The target was a ribosome modulation factor-related protein from Gammaproteobacteria. Its site was a mostly helical surface with an adjoining loop, and the binder was an antibody Fv.

Here is the target sequence: MNIKEIDQPKWSLETLNKAYRKGYLFGLSGESNTHCPYQSEVIAAAWEAGWMDGTTAATDASRQTAIA

And here is the starting design: VH: QVQLVQSGAEVKKPGSSVKVSCKASGYSFRRIFISWVRQAPGQGLEYLGIIVAHAGTANYNEKFKGRVTITADKSTSTAYMELSSLRSEDTAVYYCARAIFTVRGPPPGLDVWGQGTMVTVSS VL: DVVMTQSPLSLPVTLGQPASISCRSSQSLLGSEGNNLLYWFQQRPGQSPRRLIYEASNRDSGVPDRFSGSGSGTDFTLKISRVEAEDVGVYYCMQSKESPFTFGQGTKLEIK

Backbone model:
């Protein structure tokens, strides 16, 4: 059953922050952003923000060793 | 030092639109989301919607869907709320309020508020 | 939508005396980690709302310890142990468990 008619699935501020934290861990570990598990646009956006920050953190660590 | 600074008061005719700005300072725009809340004179608080500021992805209270548009400009760290087809019932103070994503610590929830923008809709 | 009901709506209090404000939700605000997704805000006359309490019982930084929050599930209470003149204003509870986020009607605290 397709639920395309529901524009705004219900969510909490807790859910947004948990999505951010999950995305952060994925980015930090080098995983692709194509692994986002969320269908809700706003929750997925929180996850993507976390993924970007986690990727930045992983890149910063690599850059430190490359500059040496 | 976190601040949300909103645009000035506006007087509008019924049927027109208003766009209120909310400039965030002191943060990375990637980790914040901005909620919009209004308060009619002598009345309580009413949630309009929220935006994940960096992505520009908004979610709306269904009561206002079709009339409210929330956007963000990350180059200026500014969120916007536009309300169209204004009615006298839309006369209110409009607030922006932020929450911030955290890797650790307490979850987010409207900890910093703008000063409010009075919008008056009258003939 | 989750309906938030506050009582009383008007609360005259003598300086130095305790005050208690009730907030009831139409559904449980218990989150997936066992925390209550309930907030308390204070709005002093002519000012923006200020967050006092997050997750039912945690005071924000800079909030005096005479403010305390308690409750779980559907029933929540904000208490002020000794009311001071600066506490005058309207107090709102808000749920963040389910969009759209909703507020109680507000409780106007006045010094009598």
């Amino acid at each position: 059953m397709n639920i395309k008619e529901i524009d705004q699935p219900k969510w909490s501020l807790e859910t947004l922050n948990k999505a951010y934290r999950k995305g952060y861990l994925f980015g930090l570990s080098g995983e692709s952003n194509t692994h986002c598990p969320y269908q809700s646009e706003v929750i997925a956006a929180a996850w993507e923000a976390g993924w970007m920050d986690g990727t930045t953190a992983a890149t910063d660590a690599s850059r430190q060793t490359a500059i040496a | 030092q976190v601040q949300l600074v909103q645009s000035g008061a506006e007087v509008k005719k019924p049927g027109s639109s208003v766009k209120v700005s909310c400039k965030a300072s002191g943060y990375s725009f990637r980790r914040i989301f901005i909620s919009w809340v209004r308060q009619a004179p002598g009345q309580g608080l009413e949630y309009l919607g929220i935006i994940v500021a960096h992505a520009g992805t908004a979610n709306y209270n269904e009561k206002f869907k079709g009339r409210v548009t929330i956007t963000a400009d990350k180059s200026t760290s500014t969120a916007y709320m536009e309300l169209s087809s204004l009615r006298s019932e839309d006369t209110a103070v409009y607030y922006c309020a932020r929450a911030i994503f955290t890797v650790r610590g307490p979850p987010p929830g409207l900890d910093v508020w703008g000063q409010g923008t009075m919008v008056t809709v009258s003939s | 939508d989750v309906v938030m009901t506050q009582s009383p709506l008007s609360l005259p209090v003598t300086l130095g005396q305790p005050a208690s404000i009730s907030c009831r939700s139409s559904q449980s605000l218990l989150g997936s980690e066992g925390n209550n997704l309930l907030y308390w805000f204070q709005q002093r006359p002519g000012q923006s709302p200020r967050r006092l309490i997050y997750e039912a019982s945690n005071r924000d930084s800079g909030v005096p310890d005479r403010f305390s929050g308690s409750g779980s599930g559907t029933d929540f209470t904000l208490k002020i142990s000794r009311v001071e003149a600066e506490d005058v204003g309207v107090y709102y509870c808000m749920q963040s468990k389910e969009s759209p986020f909703t507020f109680g009607q507000g409780t106007k605290l006045e010094i009598k």

None of these binders was made or tested, so every structure and binding effect is a prediction. H: and L: mark the binder's heavy and light chains, unprefixed residues are the target's, and numbering runs sequentially along each chain.

At the outset, the third heavy-chain loop lay against Leu16, Asn17, Tyr20 and Arg21. The other heavy-chain loops reached the helix carrying Ala45 and Asp53, while the light chain sat around Trp11 and Glu14. Each mutant was built on the current lead, initially this design, and its replacements were carried forward only if predicted binding improved.

The first mutant changed L:Glu98 to Gln and L:Ser99 to Leu. The glutamate had formed a salt bridge with Lys10, and the serine had hydrogen-bonded to Trp11. Computationally, this binder bound less favorably than the current lead. The leucine still rested on Trp11, but the salt bridge and hydrogen bonds were gone, and nonpolar contact was probably a poor substitute.

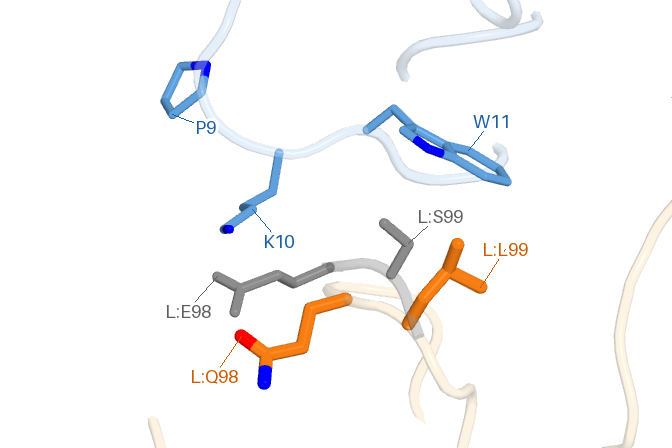
L:Glu98 to Gln and L:Ser99 to Leu, with old side chains gray, new ones orange, and the target's Pro9, Lys10 and Trp11 blue. Dashes in these pictures mark polar contacts in a single prediction; the text counts only contacts that most of the models share.

Next came H:Gly105 to Glu and L:Lys97 to Trp. The glycine's backbone had hydrogen-bonded to Arg21, while the lysine had grazed Trp11 and Ser12. Against the target, this variant was predicted to perform worse than the current lead. The glutamate lost the backbone bond without forming a salt bridge, and the tryptophan stayed peripheral. Glycine may have allowed a loop shape that mattered more than complementary charge.

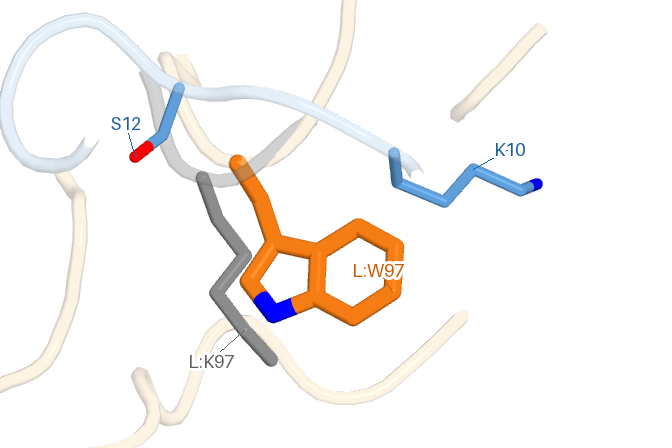
L:Lys97 to Trp, shown with the target's Lys10 and Ser12.

Another mutant paired H:Phe101 to Met with L:Glu33 to Tyr. The phenylalanine had touched Leu16, Tyr20 and Ala46, and the glutamate had bridged to Lys18 close to the like-charged Glu14. Predicted binding was flat against the current lead. Methionine lay against Leu16, Asn17 and Tyr20, apparently an adequate hydrophobic stand-in. The tyrosine touched Glu14 and Lys18, where losing both an attraction and a repulsion may have evened out.

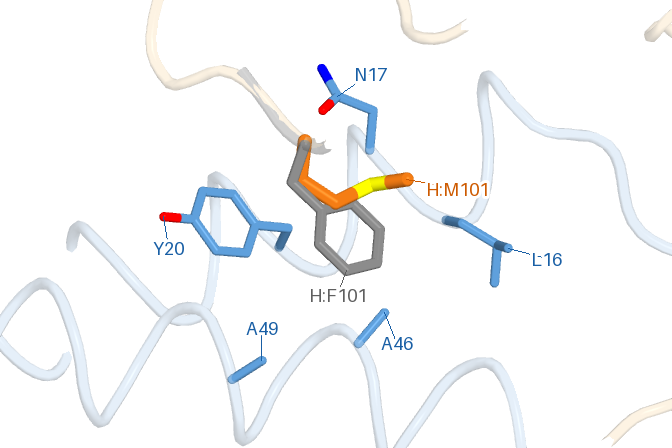
H:Phe101 to Met among the target's Leu16, Asn17, Tyr20 and Ala46.

Then came L:Leu37 to Ile and L:Phe101 to Trp. The leucine had leaned on Glu14, and the phenylalanine on Trp11, Ser12 and Leu13. The model expected binding to fall. Ser12 passed from the aromatic position to the isoleucine, and H:Thr57 slid from Ala45 to Val42, but such small shifts did not explain the result.

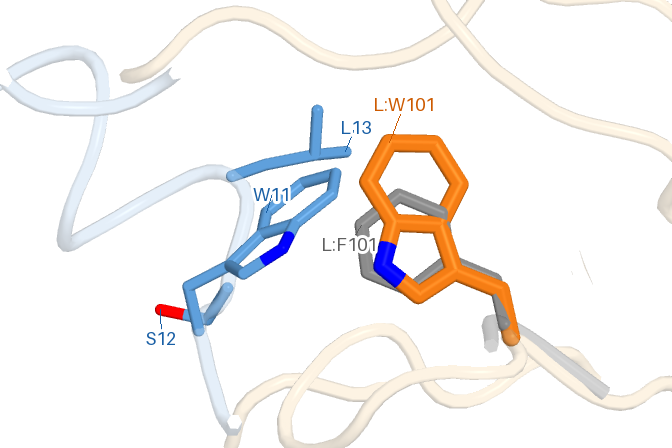
L:Phe101 to Trp beside the target's Trp11, Ser12 and Leu13.

What about H:Phe101 to Tyr with H:Leu110 to Glu? The ring had sat among Leu16, Tyr20 and Ala46, and the leucine had just reached Leu13. In predicted binding, this pair made the binder inferior to the current lead. The tyrosine kept only Tyr20, and the glutamate stayed at the edge of Leu13. A hydroxyl or a charge could each have been costly in these nonpolar surroundings.

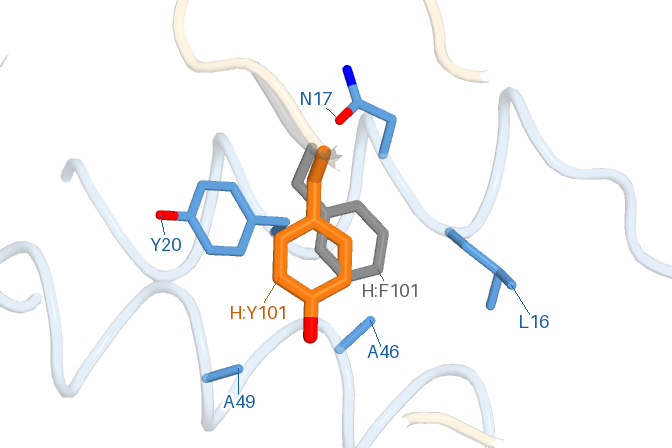
H:Phe101 to Tyr with the target's Leu16, Tyr20 and Ala46.

The following mutant took H:Gly105 to Tyr and H:Gly109 to Glu. The first glycine had bonded to Arg21, and the second had brushed Leu13. Computed binding compared unfavorably with the current lead. Although the glutamate settled against Leu13, the tyrosine only skimmed Arg21, and H:Thr102 and H:Val103 lost hydrogen bonds too. Again, adding side chains seemed to disturb the loop's fit around Asn17 and Arg21.

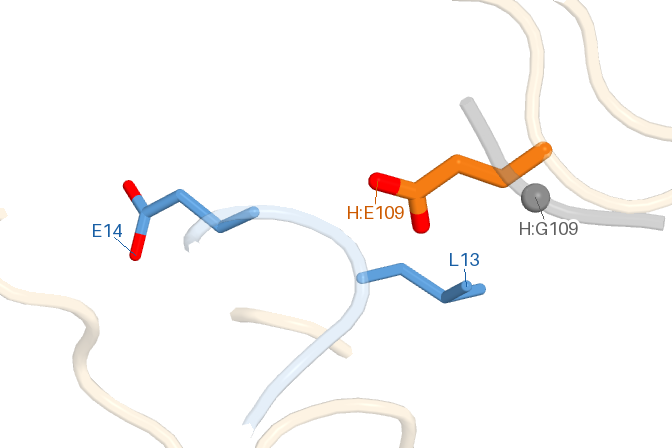
H:Gly109 to Glu near the target's Leu13 and Glu14.

In the second heavy-chain loop, H:Val52 to Phe came with H:Thr57 to Ala. Both old residues had touched Ala45, and the threonine also Glu41. This variant was predicted to perform better than the current lead, and took its place. The phenylalanine covered Ala45 and Ala46, and the new alanine met Val42, although hydrogen bonds to Trp11 and Leu13 were lost elsewhere. The target's small alanines plausibly left room for a ring, but neither replacement was tried alone.

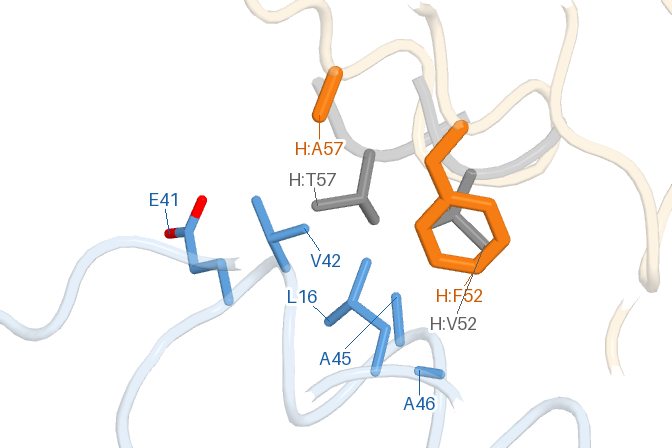
H:Val52 to Phe and H:Thr57 to Ala with the target's Glu41, Val42, Ala45 and Ala46.

On that background came H:Phe52 to Tyr and H:Ile100 to His. The ring had covered Ala45 and Ala46, while the isoleucine had made no lasting contact. Predicted binding went down relative to the current lead. The tyrosine traded Ala46 for Ala49, the histidine hardly reached Asn17, and H:Arg31 left Tyr20. Perhaps the hydroxyl displaced the ring, though the histidine could also have unsettled its own loop.

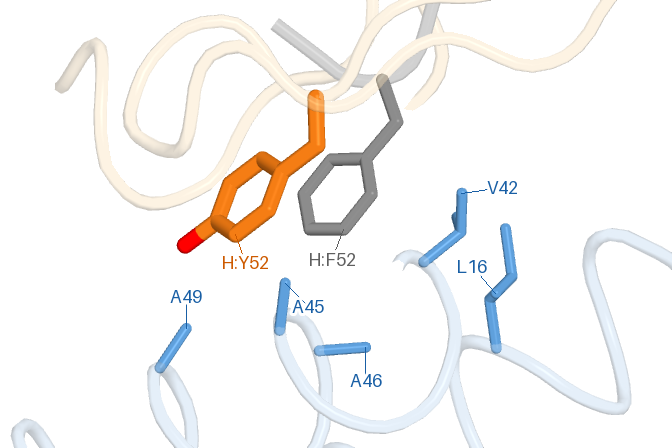
H:Phe52 to Tyr beside the target's Ala45, Ala46 and Ala49.

The next pair was H:Pro108 to Gln and L:Phe101 to Tyr. Both had contacted Leu13, and the proline also Asn17. The model expected binding to hold. The glutamine disengaged, the tyrosine only grazed Leu13, and H:Thr102 lost its bonds to Arg21. However, H:Pro107 moved onto Leu13 and Asn17, and H:Phe52 reached Leu16, which may have compensated.

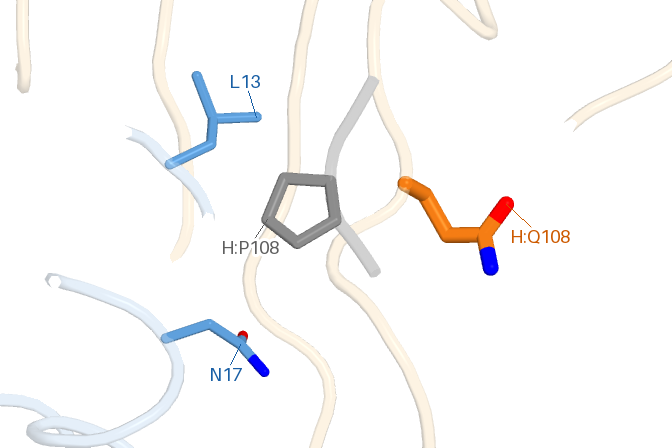
H:Pro108 to Gln with the target's Leu13 and Asn17.

Another mutant combined H:Phe52 to Arg with L:Leu37 to Pro. The ring had rested on Ala45 and Ala46, and the leucine on Glu14. In modelled binding, this binder was far inferior to the current lead. The arginine bonded to the backbone of Ala45 and reached Ala49 but left Ala46, while the proline lost touch with the target. A charge probably suited this nonpolar patch badly, and proline may have distorted the light-chain loop.

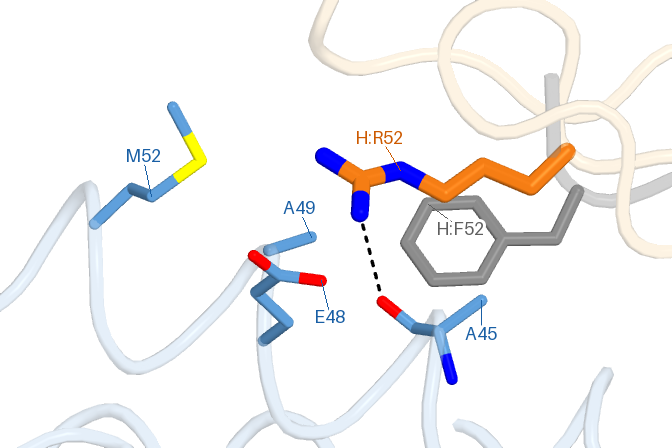
H:Phe52 to Arg near the target's Ala45, Glu48, Ala49 and Met52, with the old binder overlaid on the new pose.

Then came H:Arg30 to Tyr and H:Phe101 to Thr. The arginine had touched Ala49 and Met52 and formed a salt bridge with Asp53, while the phenylalanine had contacted Leu16, Asn17, Tyr20 and Ala46. Computationally, the mutant bound less well than the current lead. Both new residues made only glancing contact, and the binder shifted on the target. Losing the charge pair and the hydrophobic bulk together probably loosened its anchoring.

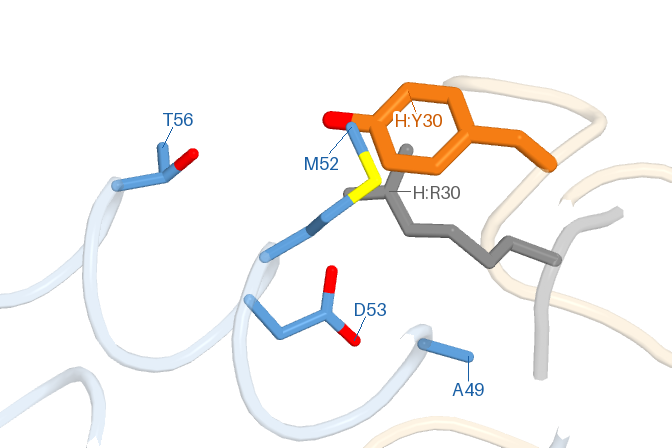
H:Arg30 to Tyr with the target's Ala49, Met52, Asp53 and Thr56.

H:Arg31 to Tyr was tried with H:Asn59 to Arg. The old arginine had lain against Tyr20 and Asp53, and the asparagine against Trp11. The variant performed worse than the current lead in the prediction. The tyrosine hydrogen-bonded to Asp53 and the new arginine to the backbone of Trp11, but H:Arg30 lost its salt bridge with Asp53. The new bonds may have been worth less than that charge pair.

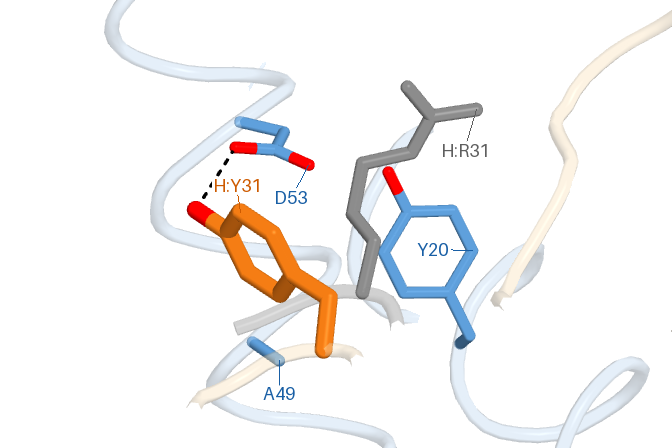
H:Arg31 to Tyr among the target's Tyr20, Ala49 and Asp53.

Next were H:Ala99 to Ser and H:Pro107 to Ile. The alanine had touched Leu13, and the proline had had no stable partner. Predicted binding stayed level with the current lead. The isoleucine gained Leu13 and Glu14, while the serine and H:Pro108 drew back from Leu13, so contact seemed merely redistributed.

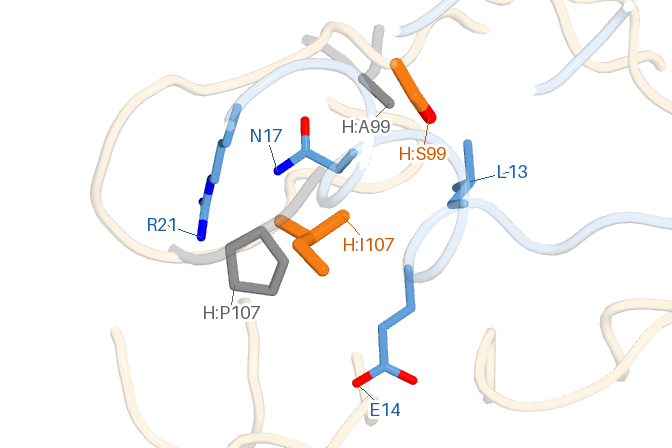
H:Ala99 to Ser and H:Pro107 to Ile near the target's Leu13, Glu14 and Asn17.

H:Pro107 to Ile appeared again, now with H:His54 to Tyr. The proline had been free of the target, and the histidine had only brushed Ala45 and Ala49. The model expected binding to rise, and this mutant became the current lead. The tyrosine lay against Ala49 and Met52, and the isoleucine again met Leu13 and Glu14. The previous mutant pointed to the larger ring on this nonpolar surface as the likelier cause, although tyrosine was never tried alone.

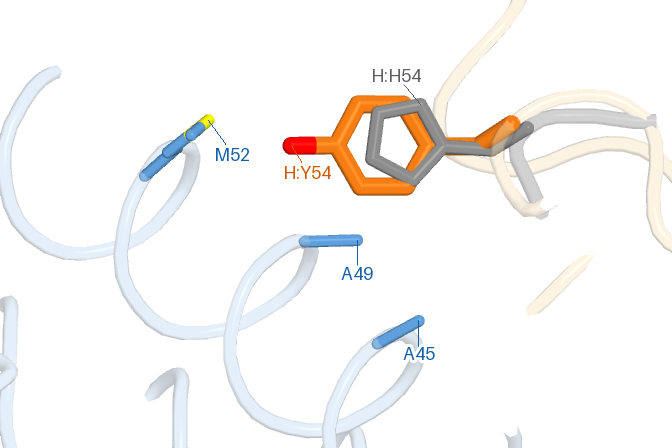
H:His54 to Tyr beside the target's Ala45, Ala49 and Met52.

A further mutant joined H:Ala99 to Ser with H:Phe101 to Leu. The alanine had by now only skimmed Leu13, while the ring had held Leu16, Asn17, Tyr20 and Ala46. In predicted binding, the pair left the binder on par with the current lead. The serine changed little, and the leucine kept all those partners except Ala46, suggesting again that an aromatic ring was dispensable here.

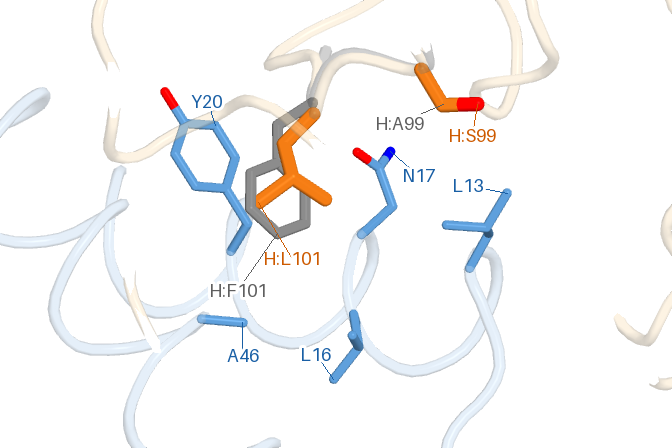
H:Phe101 to Leu and H:Ala99 to Ser with the target's Leu13, Leu16, Tyr20 and Ala46.

The best design overall therefore carried H:Val52 to Phe, H:His54 to Tyr, H:Thr57 to Ala and H:Pro107 to Ile. It was predicted to bind far better than the start, with moderate confidence in the modelled interface.

Here is its sequence: VH: QVQLVQSGAEVKKPGSSVKVSCKASGYSFRRIFISWVRQAPGQGLEYLGIIFAYAGAANYNEKFKGRVTITADKSTSTAYMELSSLRSEDTAVYYCARAIFTVRGPIPGLDVWGQGTMVTVSS VL: DVVMTQSPLSLPVTLGQPASISCRSSQSLLGSEGNNLLYWFQQRPGQSPRRLIYEASNRDSGVPDRFSGSGSGTDFTLKISRVEAEDVGVYYCMQSKESPFTFGQGTKLEIK

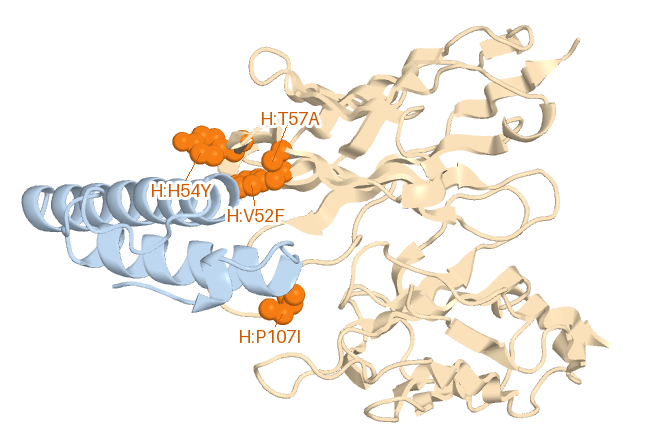
The whole final complex, with the target pale blue, the binder pale orange and the replaced side chains as orange spheres.

So what did this target want? The predictions favored aromatic rings at H:52 and H:54 over the nonpolar stretch of Ala45, Ala46, Ala49 and Met52, accompanied by a small H:Ala57 near Val42 and H:Ile107 against Leu13. At H:101 they favored a sizeable hydrophobic side chain spanning Leu16 and Tyr20, whether phenylalanine, methionine or leucine. They also favored keeping H:Arg30 paired with Asp53, H:Thr102 bonded to Asn17 and Arg21, and a glycine at H:105, while H:Phe33 and H:Ile50, never varied, covered Trp11 and Leu13.

The predictions disfavored mutants with polar or charged groups at H:52 or H:101, large side chains at H:105, or new hydrogen bonds gained at the expense of the Asp53 salt bridge. Because replacements always came in pairs, each preference for a single position remained an inference.